A helical minibinder against glycine cleavage system H protein

An exposed stretch of strand and loop that mixes carboxylates with small hydrophobic side chains poses an awkward chemical problem: a binder has to cover the nonpolar atoms while compensating any charged group it takes out of water. The site here is such a surface, on the glycine cleavage system H protein of Endomicrobium trichonymphae.

Target sequence: MNIPQDLKYTKTHEWVKIDGNKAKVGITDFAQYEITDVVHVELPEIGKQVKKAQPAAVVESVKSAFDIYSPLSGKILEVNDSVLRSPEVINQSPYENGYLFIIEFTDEKEIADLLEADSYKNLI

Starting minibinder, 94 residues: LNLTRAEARAAIRRIGEFFVRAERHVGARAARTGSREDAEELALVRRRLRLARELQAAGDPTNHEVRTLLELMRYHVEKNGIDEYRPFLRLYFQ

Predicted structure:
């Protein structure tokens, strides 16, 4: 499983790339492998306020729908429309083209609760 | 999949009818069993019924959207044994 060292992670298999007060969010390579073929995605509305660990998106295979939880509290700034058109990009490129949304986070203390890559590797 | 606009709208309408049927079938089973598995299946069917209704209301489903819903429908037909819809699915799957 690919686990980039420059990202942070959640126990629920979201990855987080932090850039200033913004964070790009997606699901890990492990999560997309466990989900299998992604056939449908639901993304949050731009402008929505979310809390850490609140359901923010849904990723679906034919067998199941998986809640994707926001890793940080804040406001949804952007969503990745390309995964709506081509959900399989999540399987093909989970850390790049398959990201889900970008959040403008407000509580930097929540970053401390995120896992580093080595800690995430031990979890899976 | 190479459907005209009229064919795509007709397909979504039939798929929506299926998900109404599936909600009744799985809903009755979930009420009878009370199991977590049946509750999860019901939630999944309800989510997909909502998607079908949204596409029907928008009135211009793409071929990709129809293909996605057909795959989801096929899963529920097989999972729940709703055999009366197998002939409809055979129109789209070989």
């Amino acid at each position: 499983m690919n686990i980039p060292q420059d990202l942070k992670y959640t126990k629920t298999h979201e990855w987080v790339k932090i850039d200033g007060n913004k964070a790009k969010v997606g699901i890990t390579d492990f999560a997309q492998y466990e989900i299998t073929d992604v056939v449908h995605v639901e993304l949050p509305e731009i402008g929505k306020q979310v809390k850490k660990a609140q359901p923010a998106a849904v990723v679906e295979s034919v067998k199941s729908a998986f809640d994707i939880y926001s890793p940080l509290s804040g406001k949804i700034l952007e969503v990745n429309d390309s995964v709506l058109r081509s959900p399989e990009v999540i399987n093909q490129s989970p850390y790049e083209n398959g990201y889900l949304f970008i959040i403008e986070f407000t509580d930097e203390k929540e970053i401390a609760d995120l896992l580093e890559a080595d800690s995430y590797k031990n979890l899976i | 999949l190479n459907l005209t606009r009229a064919e795509a709208r007709a397909a979504i309408r039939r798929i929506g009818e299926f998900f109404v049927r599936a909600e009744r079938h799985v809903g009755a089973r979930a009420a009878r069993t009370g199991s977590r598995e049946d509750a999860e299946e019901l939630a999944l069917v309800r989510r997909r019924l909502r998607l079908a209704r949204e596409l029907q209301a928008a009135g211009d489903p793409t071929n990709h959207e129809v293909r996605t819903l057909l795959e989801l429908m096929r899963y529920h037909v097989e999972k729940n044994g709703i055999d009366e819809y197998r002939p409809f699915l055979r129109l789209y799957f070989q």

All structures are predicted, and every effect reflects a computed assessment of the interface rather than a measurement.

On the binder's second helix, Leu44 lies against target Lys63 and Ser64, and Leu51 against target His40. Between them, Arg47 forms salt bridges with target Glu42 and Glu60 while resting on Val58 and Ala65. Binder Arg48 also pairs with target Glu60 and hydrogen-bonds to the backbone of Ser61 and Val62. On the third helix, Leu72 meets target Val62, Tyr75 covers target Val62 and Lys63, and His64 hydrogen-bonds to the backbone of target Arg85. Each candidate is made from the best design so far, called the parent, and replacements always refer to the binder.

When p.Thr68Ile + p.Glu71Arg + p.Leu72Ala is introduced into the parent, predicted binding declines sharply. In the parent's third helix, Thr68 grazes target Val39, Glu71 grazes Val39 and Val62, and Leu72 sits against Val62. The candidate has no reliable bound position. Shortening the leucine plausibly removes hydrophobic cover, although the other replacements could share the blame.

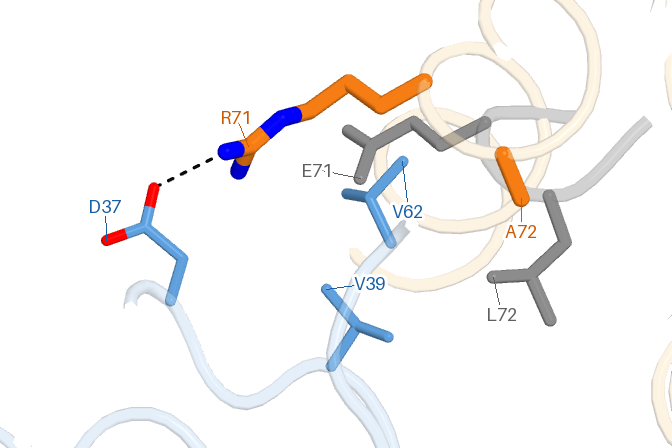
Binder p.Glu71Arg and p.Leu72Ala, with old side chains in gray, new ones in orange, and target Asp37, Val39 and Val62 in blue. Dashes in these pictures mark polar contacts in a single prediction; the text goes by what most predictions agree on, which may be fewer bonds.

Here p.Arg50Tyr lowers predicted binding. Neither side chain at this second-helix position keeps up a contact with the target, but neighboring Leu51 loses its packing against target His40. The cost may therefore be indirect, through a small shift of the helix or the removal of positive charge near an acidic surface.

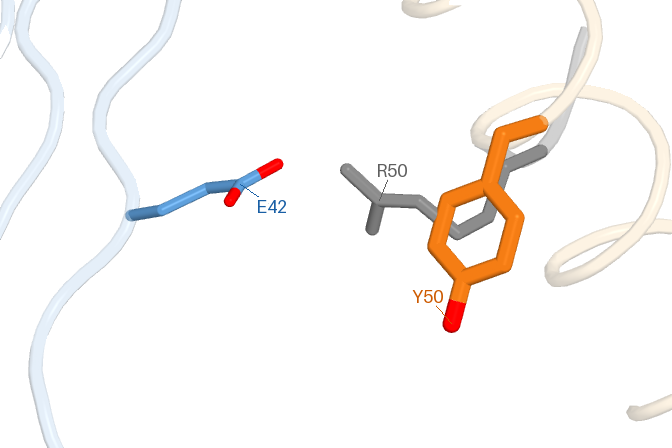
Binder p.Arg50Tyr, shown with target Glu42.

Once p.Leu44Asp is made, the binder is expected to grip the target far more loosely than the parent does. Leucine lies against target Lys63 and Ser64, whereas the aspartate variant cannot be placed with confidence. A nearby lysine might seem to invite an acid, but this position probably needs nonpolar bulk, and a short carboxylate is costly to strip of water.

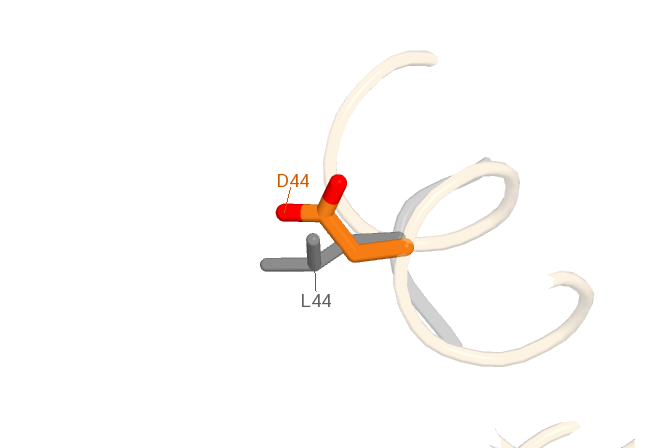
Binder p.Leu44Asp, with the parent laid onto the new pose and no target residue close enough to draw.

The set p.Arg47Lys + p.Leu51Gly + p.Tyr75Val is predicted to underperform the parent by a wide margin. No dependable arrangement of the complex emerges. Lysine keeps the charge of Arg47 but lacks the broad guanidinium that bridges target Glu42 and Glu60. Glycine offers target His40 no side chain, and valine has less reach than tyrosine toward target Val62 and Lys63. Any of these could contribute.

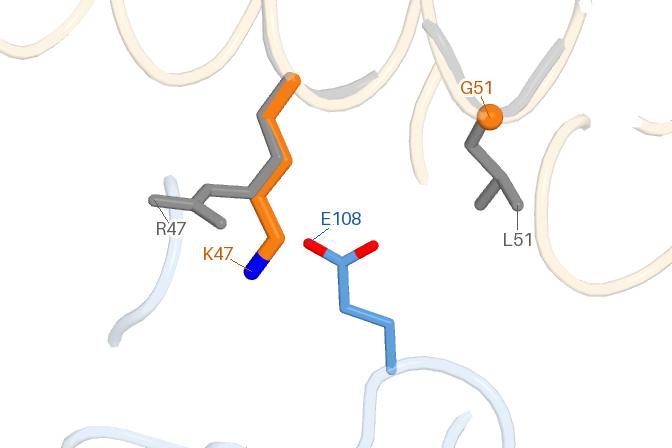
Binder p.Arg47Lys and p.Leu51Gly with target Glu108, the parent laid onto the new pose.

When p.Arg48Lys + p.Leu51Arg + p.His64Arg enters the parent, modelled binding falls steeply. The replaced residues engage target Glu60 and the adjoining backbone, His40, and the Arg85 backbone, respectively, and the new contacts are too uncertain to read. Added positive charge is apparently not enough. Lysine may be unable to serve a carboxylate and the backbone together as Arg48 does, though that change is not isolated.

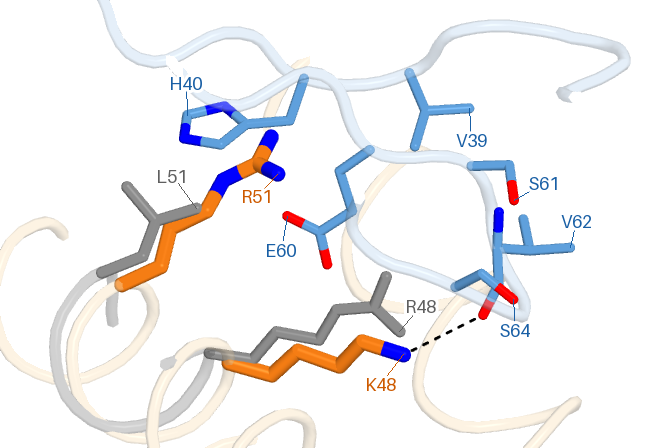
Binder p.Arg48Lys and p.Leu51Arg, with target Val39, His40, Glu60, Ser61, Val62 and Ser64.

Here p.Arg47His + p.Arg48Met + p.Glu71Ile greatly lowers computed binding. Both arginines that pair with the target's glutamates are gone, and the binder finds no convincing position. Glu71 only brushes target Val39 and Val62 in the parent, so the arginines are the likelier source of the loss.

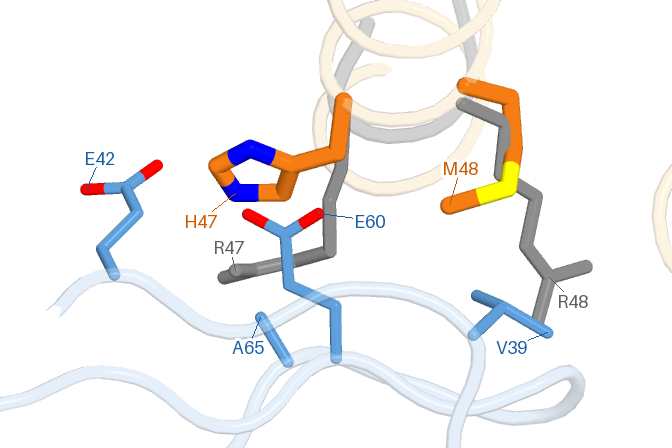
Binder p.Arg47His and p.Arg48Met with target Val39, Glu42, Glu60 and Ala65, the parent superimposed on the new pose.

Once p.Arg48Thr + p.Glu71Ile + p.Tyr75Gln is made, the predicted grip is much looser than the parent's. The docking is again uncertain, even with Arg47 retained. Threonine is neutral and probably too short to reach target Glu60 and the nearby backbone, while glutamine lacks the ring that covers target Val62 and Lys63. The starting design remains the parent.

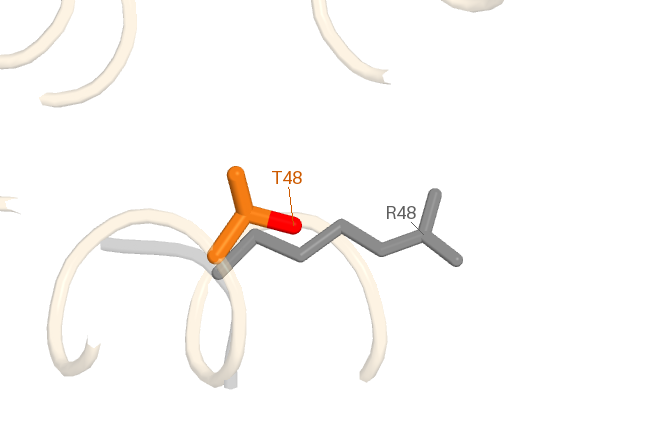
Binder p.Arg48Thr, with the parent laid onto the new pose and no target residue within drawing range.

The replacement p.Leu72Phe is predicted to outperform the parent. Where leucine reaches only target Val62, phenylalanine lies against Val39, His40, Glu60 and Val62. The broad ring seems to fill space that leucine leaves open, and the gain comes despite the loss of the salt bridge between binder Arg47 and target Glu60. This candidate becomes the parent.

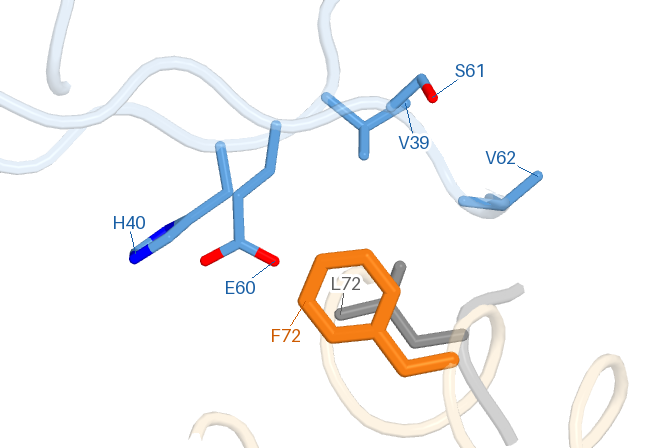
Binder p.Leu72Phe, with target Val39, His40, Glu60, Ser61 and Val62.

When p.His25Arg + p.Leu51Trp + p.Glu71Leu is introduced, predicted binding improves. Trp51 rests on target His40 as leucine did, perhaps offering the imidazole a wider, flatter surface. Leu71 skims target Val62 and gives up the glutamate's faint contact with Val39, while position 25, on the first helix, has no lasting contact before or after. The credit cannot be divided, and all three replacements are carried forward.

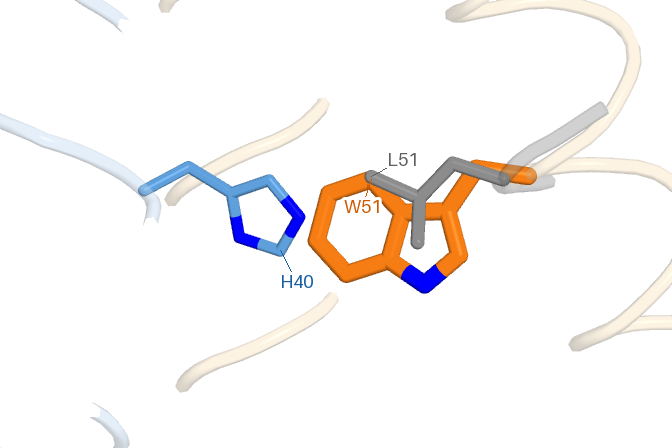
Binder p.Leu51Trp, shown with target His40.

Here p.Arg47Trp lowers predicted binding drastically. In this parent, Arg47 pairs with target Glu42 and lies across Val58 and Ala65, while the tryptophan variant has no trustworthy placement. An indole cannot replace the salt bridge and may be too bulky for a space that suits a slender, flexible side chain.

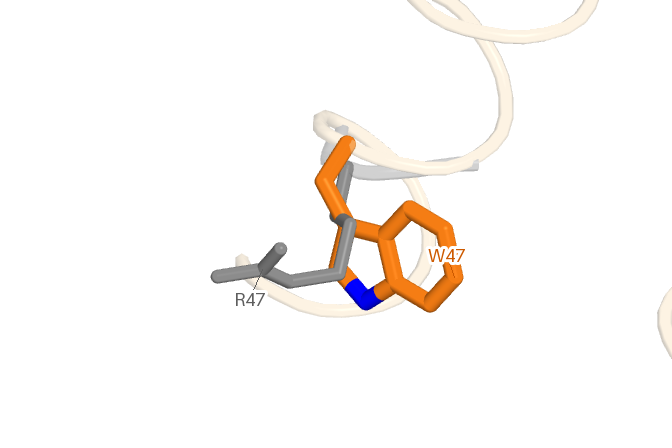
Binder p.Arg47Trp, with the parent superimposed on the new pose and no target residue near enough to show.

Once p.Arg47Val + p.Arg48Tyr + p.Trp51Gln is made, the binder is expected to hold the target far more weakly than the parent does. The set removes the charged partners of target Glu42 and Glu60 along with the ring against His40, and the modelled complex becomes unreliable. Polar and packing losses probably both matter, but they cannot be separated here.

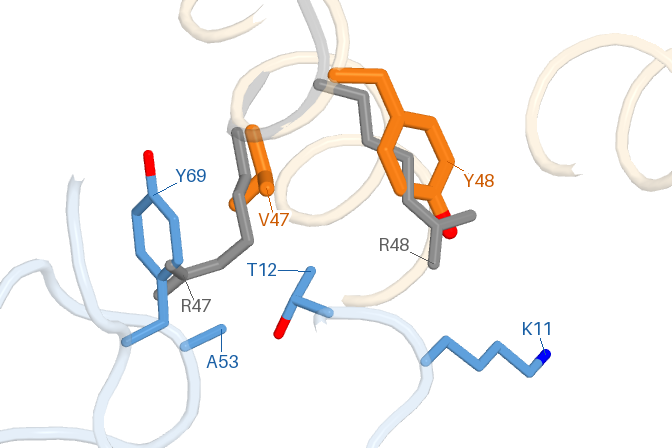
Binder p.Arg47Val and p.Arg48Tyr with target Lys11, Thr12, Ala53 and Tyr69, the parent laid onto the new pose.

The replacement p.Arg21Glu roughly matches the parent in predicted binding. This first-helix position has no persistent contact with the target in either form, which may be why it tolerates a charge reversal. Binder Thr68 gains packing against target Val39 without evident benefit, and the parent is retained.

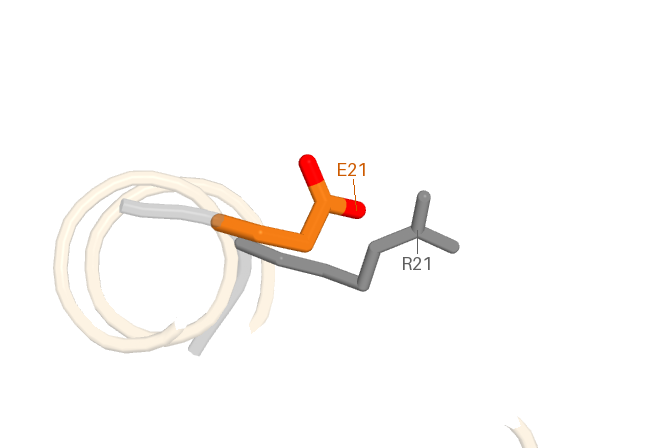
Binder p.Arg21Glu, with no target residue close enough to draw.

When p.Arg21Glu + p.Arg67Glu + p.Arg74Gln is introduced into the parent, computed binding improves. Position 21 and the third-helix positions 67 and 74 have no stable target contact before or after, so contacts do not explain the gain. Since p.Arg21Glu alone changes little, the other replacements or the combination presumably matter, perhaps by trimming positive charge on an arginine-rich binder. All three pass into the new parent.

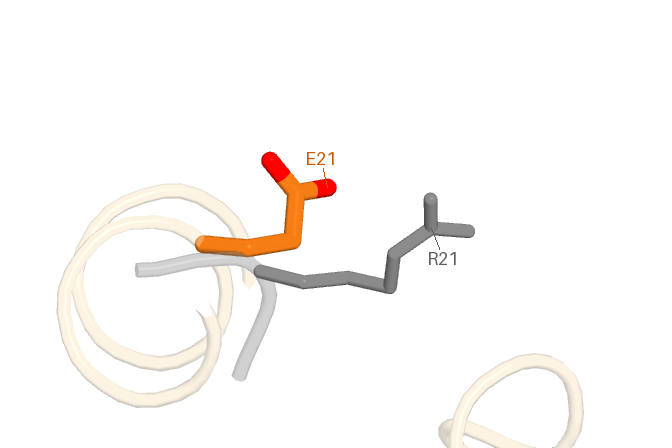
Binder p.Arg21Glu within the combined set, with no target residue in drawing range.

Here p.Trp51Leu + p.Phe72Ser + p.Tyr75Val severely lowers modelled binding. The set strips away the rings covering target His40, Val62 and their neighbors, and no well-defined complex remains. Small, polar serine seems a particularly poor substitute for Phe72, although the result speaks only for the three changes together.

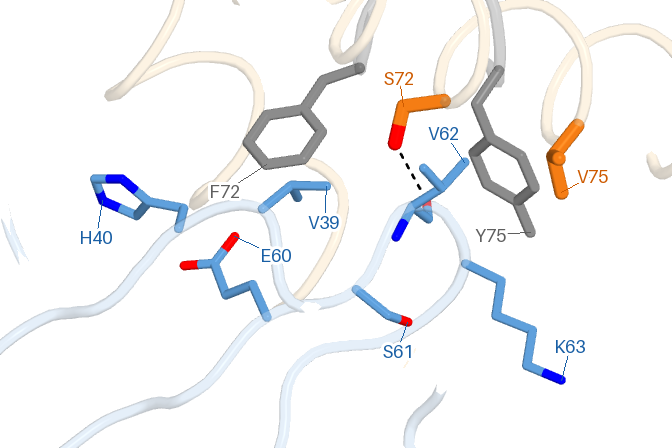
Binder p.Phe72Ser and p.Tyr75Val, with target Val39, His40, Glu60, Ser61, Val62 and Lys63.

Once p.Arg29Glu + p.Trp51Leu + p.His64Arg is made, the binder is predicted to grip more loosely than the parent. Leu51 only grazes target His40, and first-helix position 29 has no regular contact either way. Arg64 settles against target Pro87, where the parent's histidine lightly brushes Leu84, Arg85 and Pro87. Binder Arg47 gains packing and a salt bridge with target Glu60, and Arg48 gains packing with target Val62. Thinner cover over His40 may outweigh these additions, but the set does not isolate it.

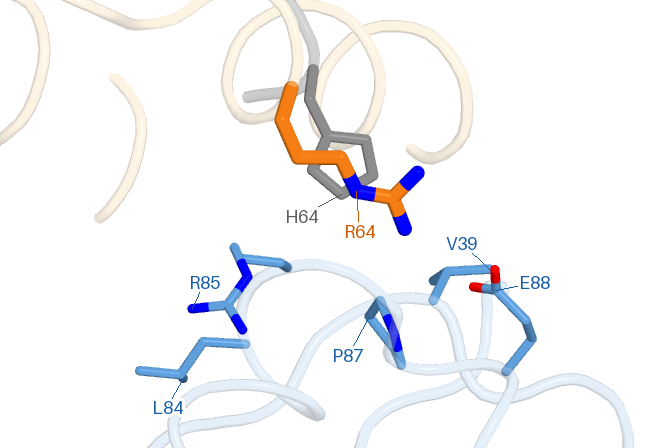
Binder p.His64Arg, with target Val39, Leu84, Arg85, Pro87 and Glu88.

The set p.Trp51Leu + p.Glu65Ser + p.Asn80His underperforms the parent in predicted binding. Leucine keeps the packing against target His40 this time, and third-helix positions 65 and 80 have no sustained contact before or after. Binder Arg48 gains packing with target Val62, Arg50 a salt bridge with target Glu42, and His64 a hydrogen bond to the backbone of target Leu84, while Leu44 loses its packing against target Lys63. This candidate and the preceding one share p.Trp51Leu, which suggests a preference for tryptophan without proving it.

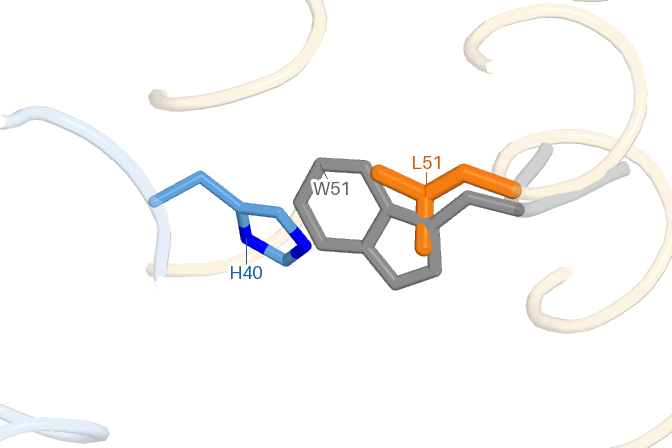
Binder p.Trp51Leu, shown with target His40.

When p.Leu44Lys + p.Arg48His + p.Trp51Leu is introduced, predicted binding drops far below the parent's. The bound geometry is too doubtful to interpret. Judging from the old contacts, Lys44 may repel target Lys63, His48 probably lacks the reach and charge to engage target Glu60 and the nearby backbone, and Leu51 offers target His40 less surface. The parent stands.

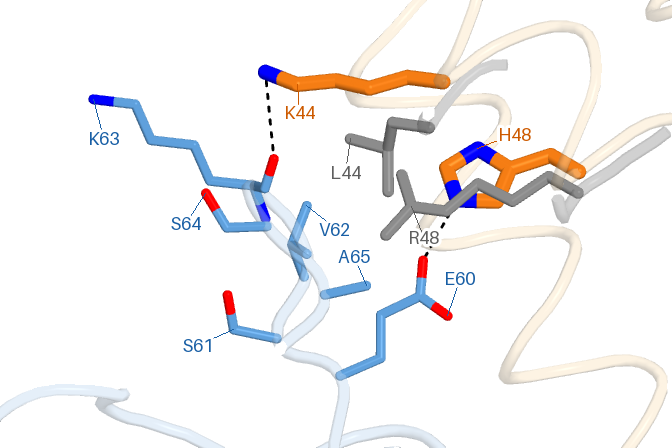
Binder p.Arg48His and p.Leu44Lys, with target Glu60, Ser61, Val62, Lys63, Ser64 and Ala65.

The best design overall carries p.Arg21Glu + p.His25Arg + p.Leu51Trp + p.Arg67Glu + p.Glu71Leu + p.Leu72Phe + p.Arg74Gln. Its predicted binding is far better than that of the starting design, and its interface is modelled with confidence.

Final sequence: LNLTRAEARAAIRRIGEFFVEAERRVGARAARTGSREDAEELALVRRRLRWARELQAAGDPTNHEVETLLLFMQYHVEKNGIDEYRPFLRLYFQ

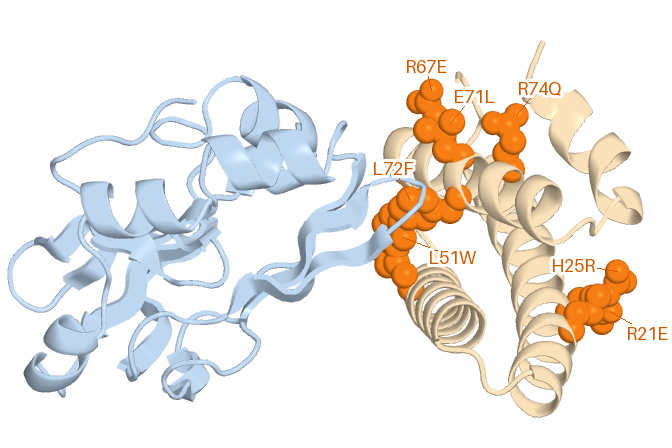
The whole final complex, with the target in pale blue, the binder in pale orange, and side chains that differ from the start as orange spheres.

The predictions favor a binder that brings two arginines to this target and flanks them with nonpolar and aromatic side chains. In the final complex, Arg47 forms salt bridges with target Glu42 and Asp67 and rests on Val58, while Arg48 pairs with target Glu60 and hydrogen-bonds to the backbone of Ser61 and Val62. Phenylalanine at binder position 72, spanning target Val39, His40, Glu60 and Val62, is the one gain traced to a single replacement. Leucine suits position 44, against target Lys63 and Ser64. Trp51 over target His40 and Tyr75 over target Val62 and Lys63 also appear favored, though their support, like that for Arg48, comes from combined replacements.

The predictions disfavor aspartate at 44, tryptophan at 47, and every tested set that replaces either interface arginine or shrinks those aromatic residues. Away from the contacts, less positive charge can help, but not every arginine is expendable, as tyrosine at 50 shows. New contacts at the rim do not ensure better predicted binding, so the favored course is to preserve the central salt bridges, backbone hydrogen bonds and aromatic cover together.